Client: What are the target and the starting binder?

Consultant: The target is D-(-)-3-hydroxybutyrate oligomer hydrolase from Acetatifactor, possibly a single domain of it: MNGRIKRRVRRFICTALAAMFLVSAPCTQALAAEADTGYEEVQVLEASVYALPVDENTPSLQTVFGNCFISISGSDSGMLVEIQTESFGVSSVIGVKDIKIQKKVWYGWQTVATSSGGEVSGVSRMGCSILYEGAEKGETYKITCVHYANVNEYKEGTGDTGAFVYNY

The starting design is a 65-residue minibinder: MSEKEKSKILKLNIRGEWIEVPEDELFDKLRELLEKYGNQTVTREDGRKIQVKSDDGILKIIFFI

This is the structural model for those sequences.
């Protein structure tokens, strides 16, 4: 489909969360003094967190994790990010934390949204859903997170999409 | 102004063949594959997978750990 149509109507949606006004100021946003206030640059996103049905996997002796991923889709409301953590065996706790959406800028990566994620107990598979309404077609993003689970001991794994151009 | 940040080339295994895809064309390439062949999984240079699929008519791009 052609994304060239005048789809400019989403800019009025704002976050309802108590946002931190500063995560770690990009060292120098030396972008021409563009931001008057700058407080809206980092959004703290609310995550929807849920258990998922069992999806049978063969256990691995070297890791507790099954299929863990970050899924990206576009919508009229912005970039929909869905993150899954799966373990080989039922976990006393299984979740995602330290979710960060970064946009490529001239000096590196600027954090534009974060979420603390969430967790579920007593299951082997969980999902976490986040909507980033500030996503801009043509911009380069990177999403990172930490997957974690406790089957017999606590383990963490880093999720990282790498850089991608958002083209929805 | 340096050229370092423009169009990094990704090397992807698509349907058994290693193909170079500009970073800024990844989504378009994955959409093309989905339209041609249905749900697809491609492999990045480091062995990690990317899946493209349509879920209830919504295009999803899935980055596996």
């Amino acid at each position: 489909m052609n994304g060239r149509i005048k789809r400019r109507v989403r800019r009025f949606i704002c976050t309802a969360l108590a946002a931190m006004f500063l995560v770690s100021a990009p060292c120098t946003q030396a972008l021409a003094a563009e931001a008057d206030t700058g407080y809206e640059e980092v959004q703290v996103l609310e995550a929807s967190v849920y258990a998922l049905p069992v999806d049978e996997n063969t256990p691995s002796l070297q890791t507790v994790f099954g299929n863990c991923f970050i899924s990206i889709s576009g919508s009229d409301s912005g970039m929909l990010v869905e993150i899954q953590t799966e373990s080989f065996g039922v976990s006393s706790v299984i979740g995602v934390k330290d979710i960060k959406i970064q946009k490529k800028v001239w000096y590196g990566w600027q954090t534009v949204a974060t979420s603390s994620g969430g967790e579920v107990s007593g299951v082997s598979r969980m999902g976490c859903s986040i909507l980033y309404e500030g996503a801009e077609k043509g911009e380069t993003y990177k999403i990172t997170c930490v997957h974690y689970a406790n089957v017999n001991e606590y383990k963490e794994g880093t999720g990282d999409t790498g850089a991608f151009v958002y083209n929805y | 102004m340096s050229e370092k940040e423009k169009s990094k080339i990704l090397k992807l295994n698509i349907r058994g063949e290693w193909i170079e895809v500009p970073e800024d064309e990844l989504f378009d390439k994955l959409r093309e594959l989905l339209e041609k062949y249905g749900n697809q999984t491609v492999t990045r240079e480091d062995g990690r997978k990317i899946q493209v699929k349509s879920d209830d008519g919504i295009l999803k791009i899935i980055f596996f750990i």

Client: Where do they meet?

Consultant: The binder's last strand and tail, Leu59 to Ile65, run along the target's strand from Cys68 to Ile72, joined by backbone hydrogen bonds. The binder's first helix lies against the target's end, from Phe164 to Tyr168. Structures and outcomes here are all model predictions, untested by any assay.

Client: What does F63I/F64W do to the binder?

Consultant: It makes a poorer predicted binder. Phe63 rests against the target's Ile72, Thr161 and Phe164, and Phe64 against its Asn67 and Phe69. With Ile and Trp there, the model cannot place the binder reliably, and neither substitution can be blamed separately.

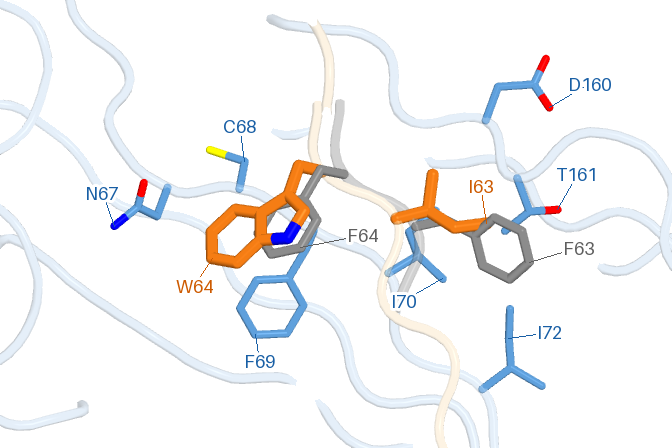
F63I/F64W near the target's Phe69, Ile72 and Thr161, with old side chains gray, new ones orange and target residues blue. Each close-up shows one of several predicted models, with close polar atoms joined by dashes; only those that persist from model to model count as bonds in the text.

Client: And K60Y/F63Y?

Consultant: The modelled interface deteriorates sharply, and no dependable pose emerges. Tyr60 cannot reproduce Lys60's salt bridge to the target's Glu82, while Tyr63 brings a hydroxyl to a largely nonpolar patch. Either could contribute.

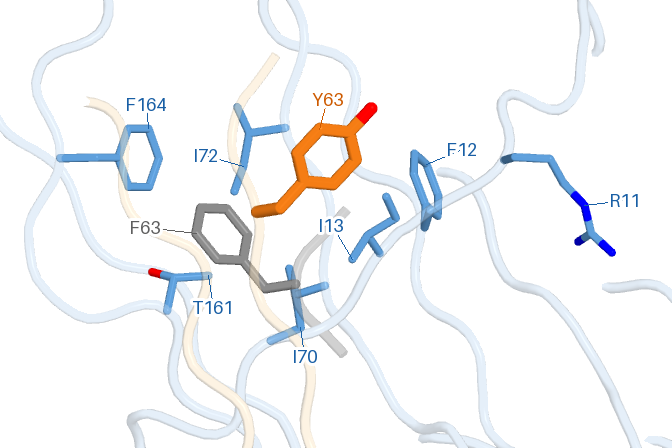
F63Y with the target's Ile70, Ile72, Thr161 and Phe164.

Client: What about K60P?

Consultant: It is expected to reduce affinity greatly. The binding mode becomes uncertain. Proline has no charge to offer the target's Glu82 and lacks the backbone NH that strands use for pairing.

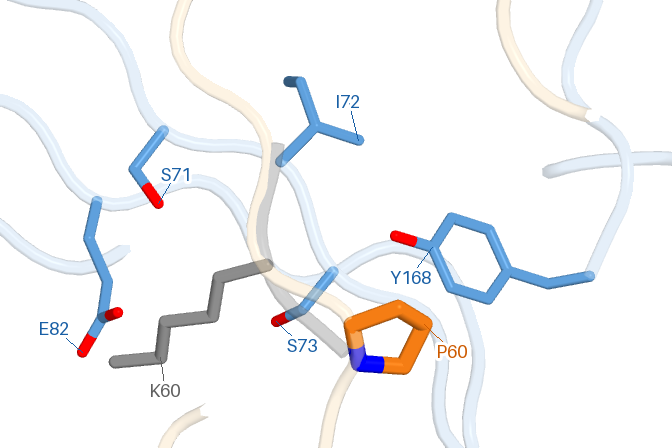
K60P overlaid on the earlier pose, near the target's Ser73 and Glu82.

Client: How does E23F/I61T fare?

Consultant: This design is a much poorer predicted binder. Glu23 only grazes the target's Ala163 and Val165, whereas Ile61 pairs its backbone with the target's Ile72. A polar threonine may suit that spot badly, but with both substitutions present and no trustworthy pose, that is conjecture.

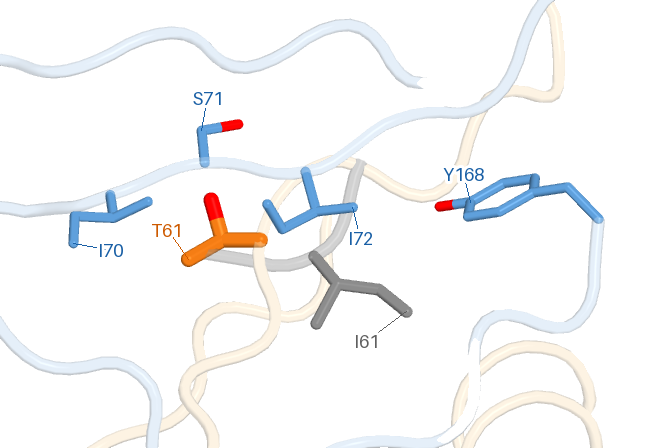
I61T overlaid on the earlier pose, near the target's Ile72 and Tyr168.

Client: What happens with E5K?

Consultant: Predicted affinity is essentially unchanged. Neither residue at this loop position keeps in touch with the target. The binder's Phe27 loses contact with the target's Ile72, at no evident cost.

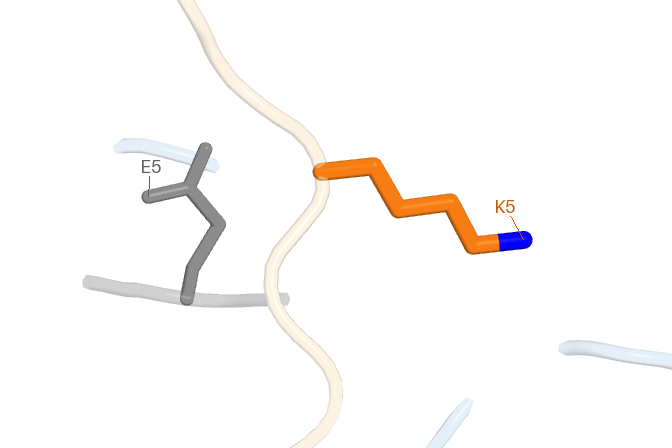
E5K with the old binder overlaid on the new pose and no target residue close enough to draw.

Client: And K60L?

Consultant: The modelled interface deteriorates severely, leaving the binder without a clear placement. Leucine fits a strand well but is uncharged, which points to the loss of the salt bridge with the target's Glu82.

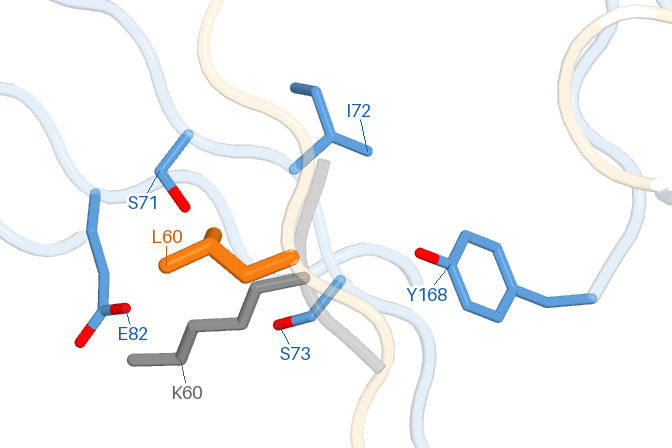
K60L overlaid on the earlier pose, near the target's Ser71, Ser73 and Glu82.

Client: What does I62H do?

Consultant: It is expected to enhance affinity greatly, and this becomes the working design. Like isoleucine, His62 lies against the target's Phe69 and Ser71, but it also hydrogen-bonds to Ser71. A ring with polar nitrogens plausibly suits this pairing of an aromatic neighbour and a hydroxyl.

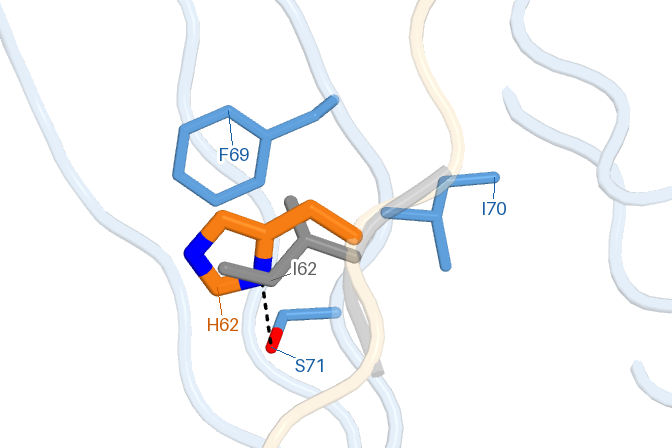
I62H with the target's Phe69, Ile70 and Ser71.

Client: What if I61Q is added?

Consultant: The result is a poorer predicted binder. Gln61 keeps the backbone pairing with the target's Ile72 and adds a hydrogen bond to its Tyr168. However, the binder's Phe27 loses Ile72 and Phe164, and its Asp24 loses Val165. The polar side chain may disturb how the helix settles.

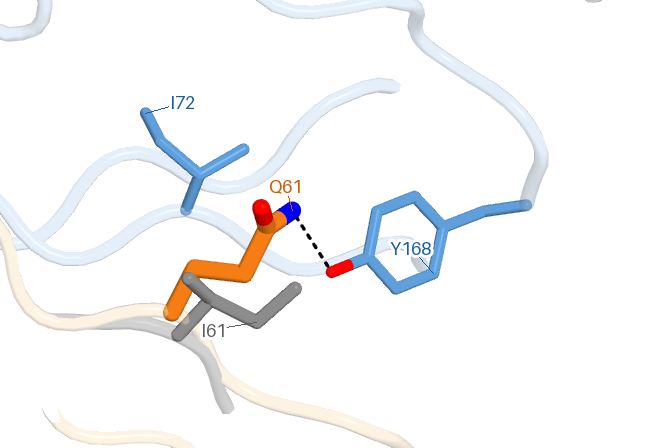
I61Q with the target's Ile72 and Tyr168.

Client: How about F27N/F63I?

Consultant: Expected affinity drops steeply. Phe27 nestles against the target's Ile72, Phe164 and Tyr168, while Asn27 merely skims that region. Ile63 keeps the backbone pairing with Ile70 and the contact with Thr161, but loses Ile72 and Phe164. Together they probably strip too much nonpolar contact, despite small gains elsewhere along the binder.

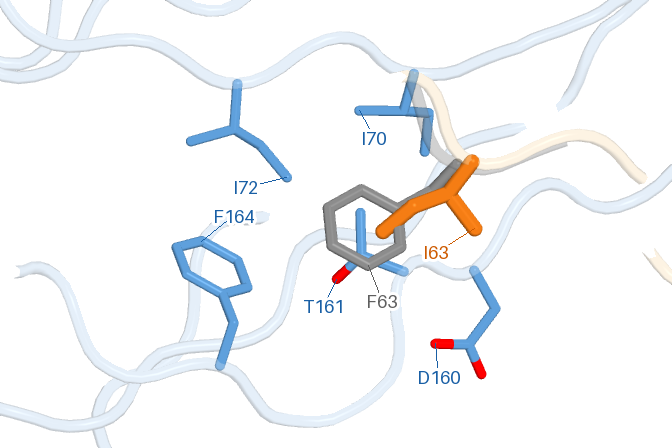
F63I with the target's Ile70, Ile72, Thr161 and Phe164.

Client: And K4Y?

Consultant: The modelled interface holds about level. Position 4 sits in a loop at the binder's start, where neither lysine nor tyrosine engages the target consistently.

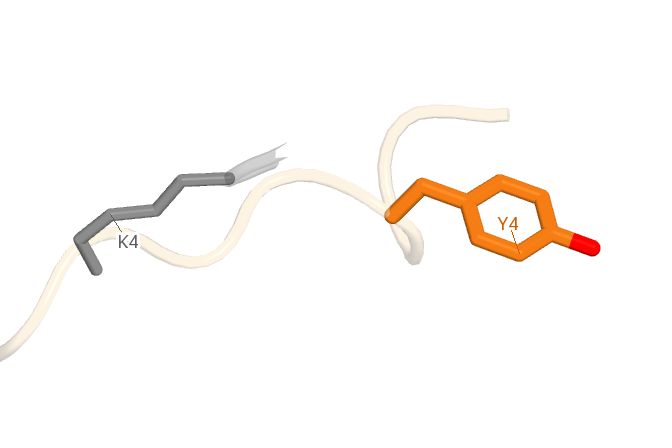
K4Y with the old binder overlaid on the new pose and no target residue within drawing range.

Client: What comes of L59G?

Consultant: A far poorer predicted binder, whose position on the target is unresolved. Leu59 holds the target's Tyr168 through both packing and a backbone hydrogen bond. Glycine removes the side chain and may loosen the strand too.

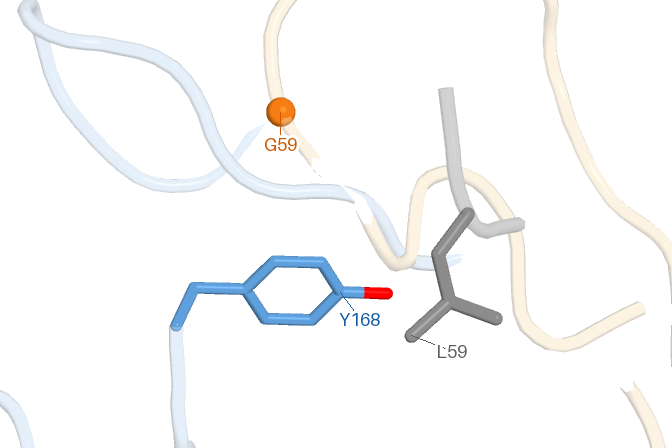
L59G overlaid on the earlier pose, beside the target's Tyr168.

Client: What about K4W/K60S?

Consultant: The pair is expected to reduce affinity. Trp4 stays clear of the target. Ser60 only brushes the target's Ser71 to Ser73 and Tyr168, with no salt bridge to Glu82, and the binder's Arg48 loses its hydrogen bond to Asp160. K60S is the likelier cause, though it is not isolated.

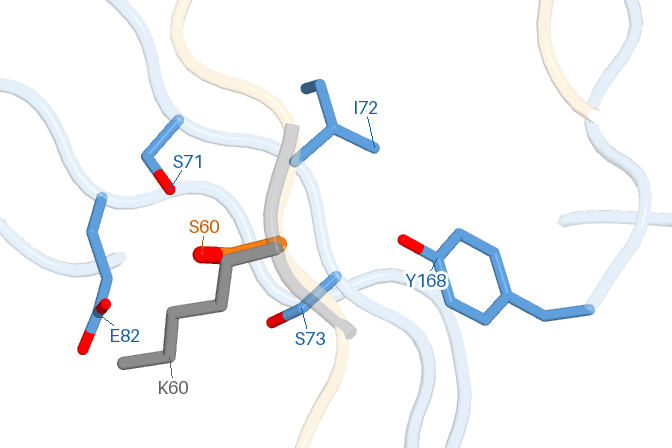
K60S with the target's Ser71, Ser73, Glu82 and Tyr168.

Client: And R48N?

Consultant: The modelled interface deteriorates. From a neighbouring strand, Arg48 reaches the backbone of the target's Asp160, and asparagine is apparently too short to do so. The binder's Arg31 also loses its hydrogen bond to Asn167, although Ile65 gains contact with the target's His147.

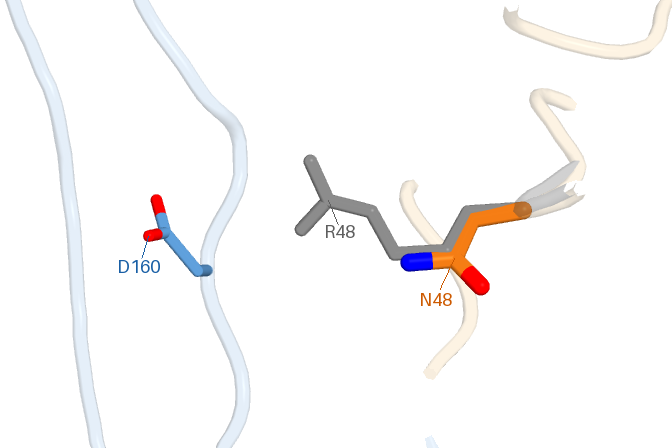
R48N with the target's Asp160.

Client: What does E3R do?

Consultant: It leaves predicted affinity much the same. This loop position makes no lasting contact with the target, whichever charge it carries.

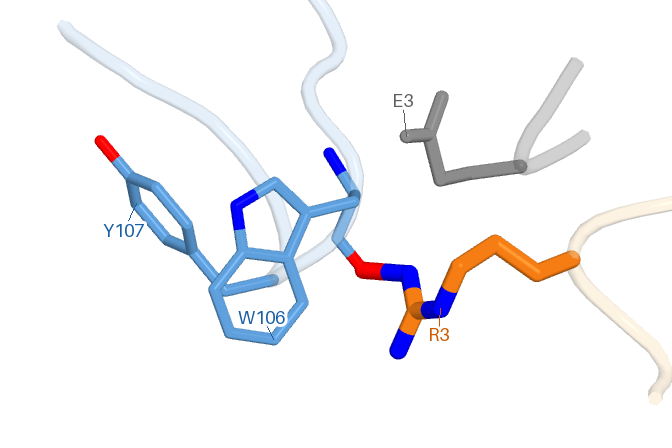
E3R with the target's Trp106 and Tyr107.

Client: How does F27M/I61V fare?

Consultant: The modelled interface improves, so both substitutions join His62 in the working design. Met27 keeps the target's Phe164 and Tyr168 but not Ile72, and Val61 keeps the backbone pairing with Ile72. The binder's Ile58 now meets Tyr168, Leu59 gains a backbone hydrogen bond to Ser73, and Arg31 bonds to Asn167, while the Asp24 and Arg48 contacts lapse. Slimmer nonpolar side chains may let the strand seat more closely, but the credit cannot be divided.

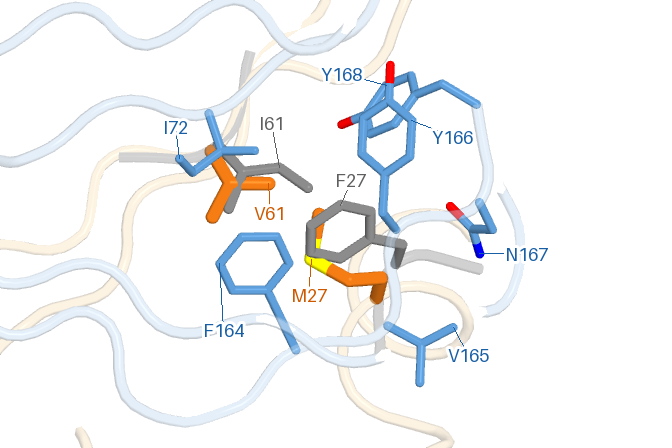
F27M/I61V with the target's Ile72, Phe164 and Tyr168.

Client: What about D28Y/R31Y?

Consultant: That design is a poorer predicted binder. Asp28 and Arg31, both on the helix, hydrogen-bond to the target's Asn167. Tyr28 only leans against it, and Tyr31 turns to packing and hydrogen-bonding with the target's Tyr168. The binder's Ile58 and Leu59 lose their packing there, and Leu59 loses its bond to Ser73, so the new rings may crowd the strand out.

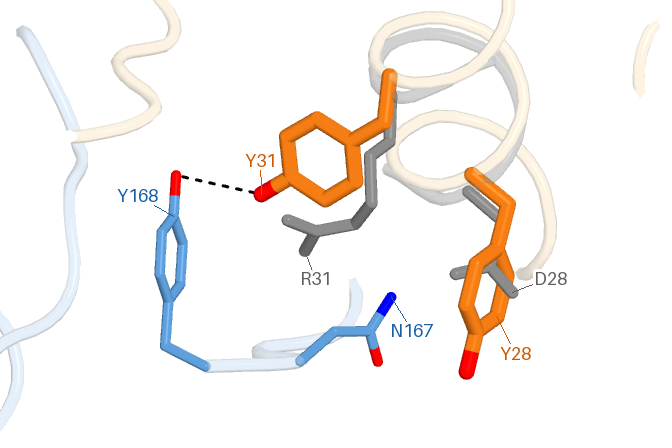
D28Y/R31Y with the target's Asn167 and Tyr168.

Client: And M27S/F64Y?

Consultant: These are expected to reduce affinity substantially. Ser27 hydrogen-bonds to the target's Tyr168 and Val165 backbone but gives up Phe164, while Tyr64 retains Asn67 and Phe69. The binder's Val61 and Phe63 gain some packing, but Ile58 loses Tyr168 and Leu59 loses its backbone bonds to the target. Shrinking position 27 seems the likelier cause, though F64Y cannot be excluded.

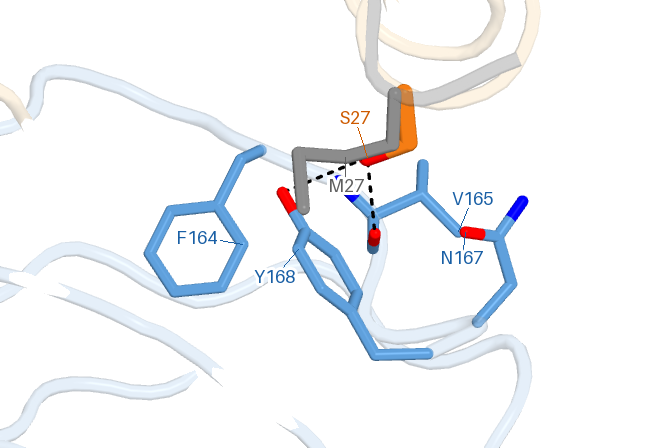
M27S with the target's Phe164, Val165 and Tyr168.

Client: What does F63H do?

Consultant: The modelled interface deteriorates markedly. His63 keeps the backbone pairing with the target's Ile70 and adds a hydrogen bond to the Thr161 backbone, but loses Ile72. The binder's Met27, Asp28 and Ile58 also lose contacts, although Arg48 regains the target's Asp160. This spot seems to need a nonpolar ring more than another hydrogen bond.

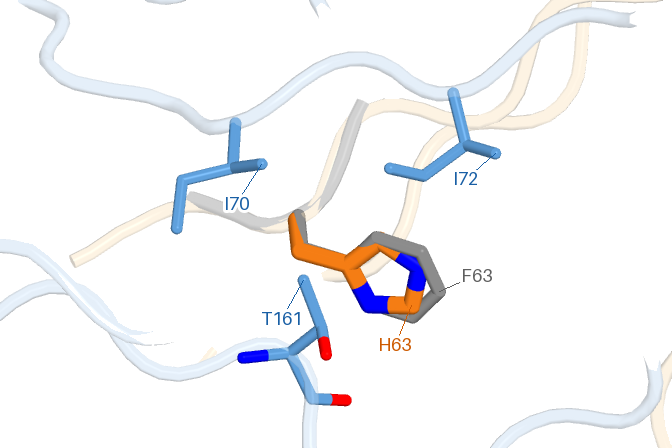
F63H with the target's Ile70, Ile72 and Thr161.

Client: Which design is best overall?

Consultant: The one carrying F27M/I61V/I62H, a far better predicted binder than the start, with a confidently modelled interface: MSEKEKSKILKLNIRGEWIEVPEDELMDKLRELLEKYGNQTVTREDGRKIQVKSDDGILKVHFFI

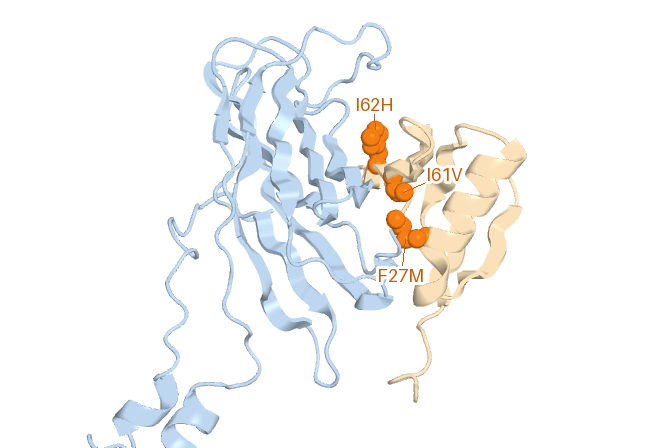
The final complex, with the target pale blue, the binder pale orange and side chains that differ from the start as orange spheres.

Client: So what does this target want from a binder?

Consultant: The predictions favor a strand paired with the target's Cys68 to Ser73, with side chains matched to their neighbours. On the binder, that means Leu59 against the target's Tyr168, a positive Lys60 for Glu82, a compact nonpolar residue at 61, His62 for Phe69 and Ser71, and Phe63 against Ile72 and Thr161. Phe64 stays beside Phe69, though it is never varied alone.

On the helix, they favor a sizeable nonpolar residue such as Met27 against the target's Phe164 and Tyr168, with Asp28 and Arg31 hydrogen-bonding to Asn167. Arg48 is preferred to asparagine, while the single substitutions at positions 3 to 5 make little difference.

They disfavor removing the charge at 60, glycine at 59, tyrosines at 28 and 31 together, and polar residues at 27, 61 or 63, though some of that evidence comes from paired substitutions. A new hydrogen bond accompanies a predicted gain at 62, where packing is preserved, but does not rescue the designs that give up packing to make one.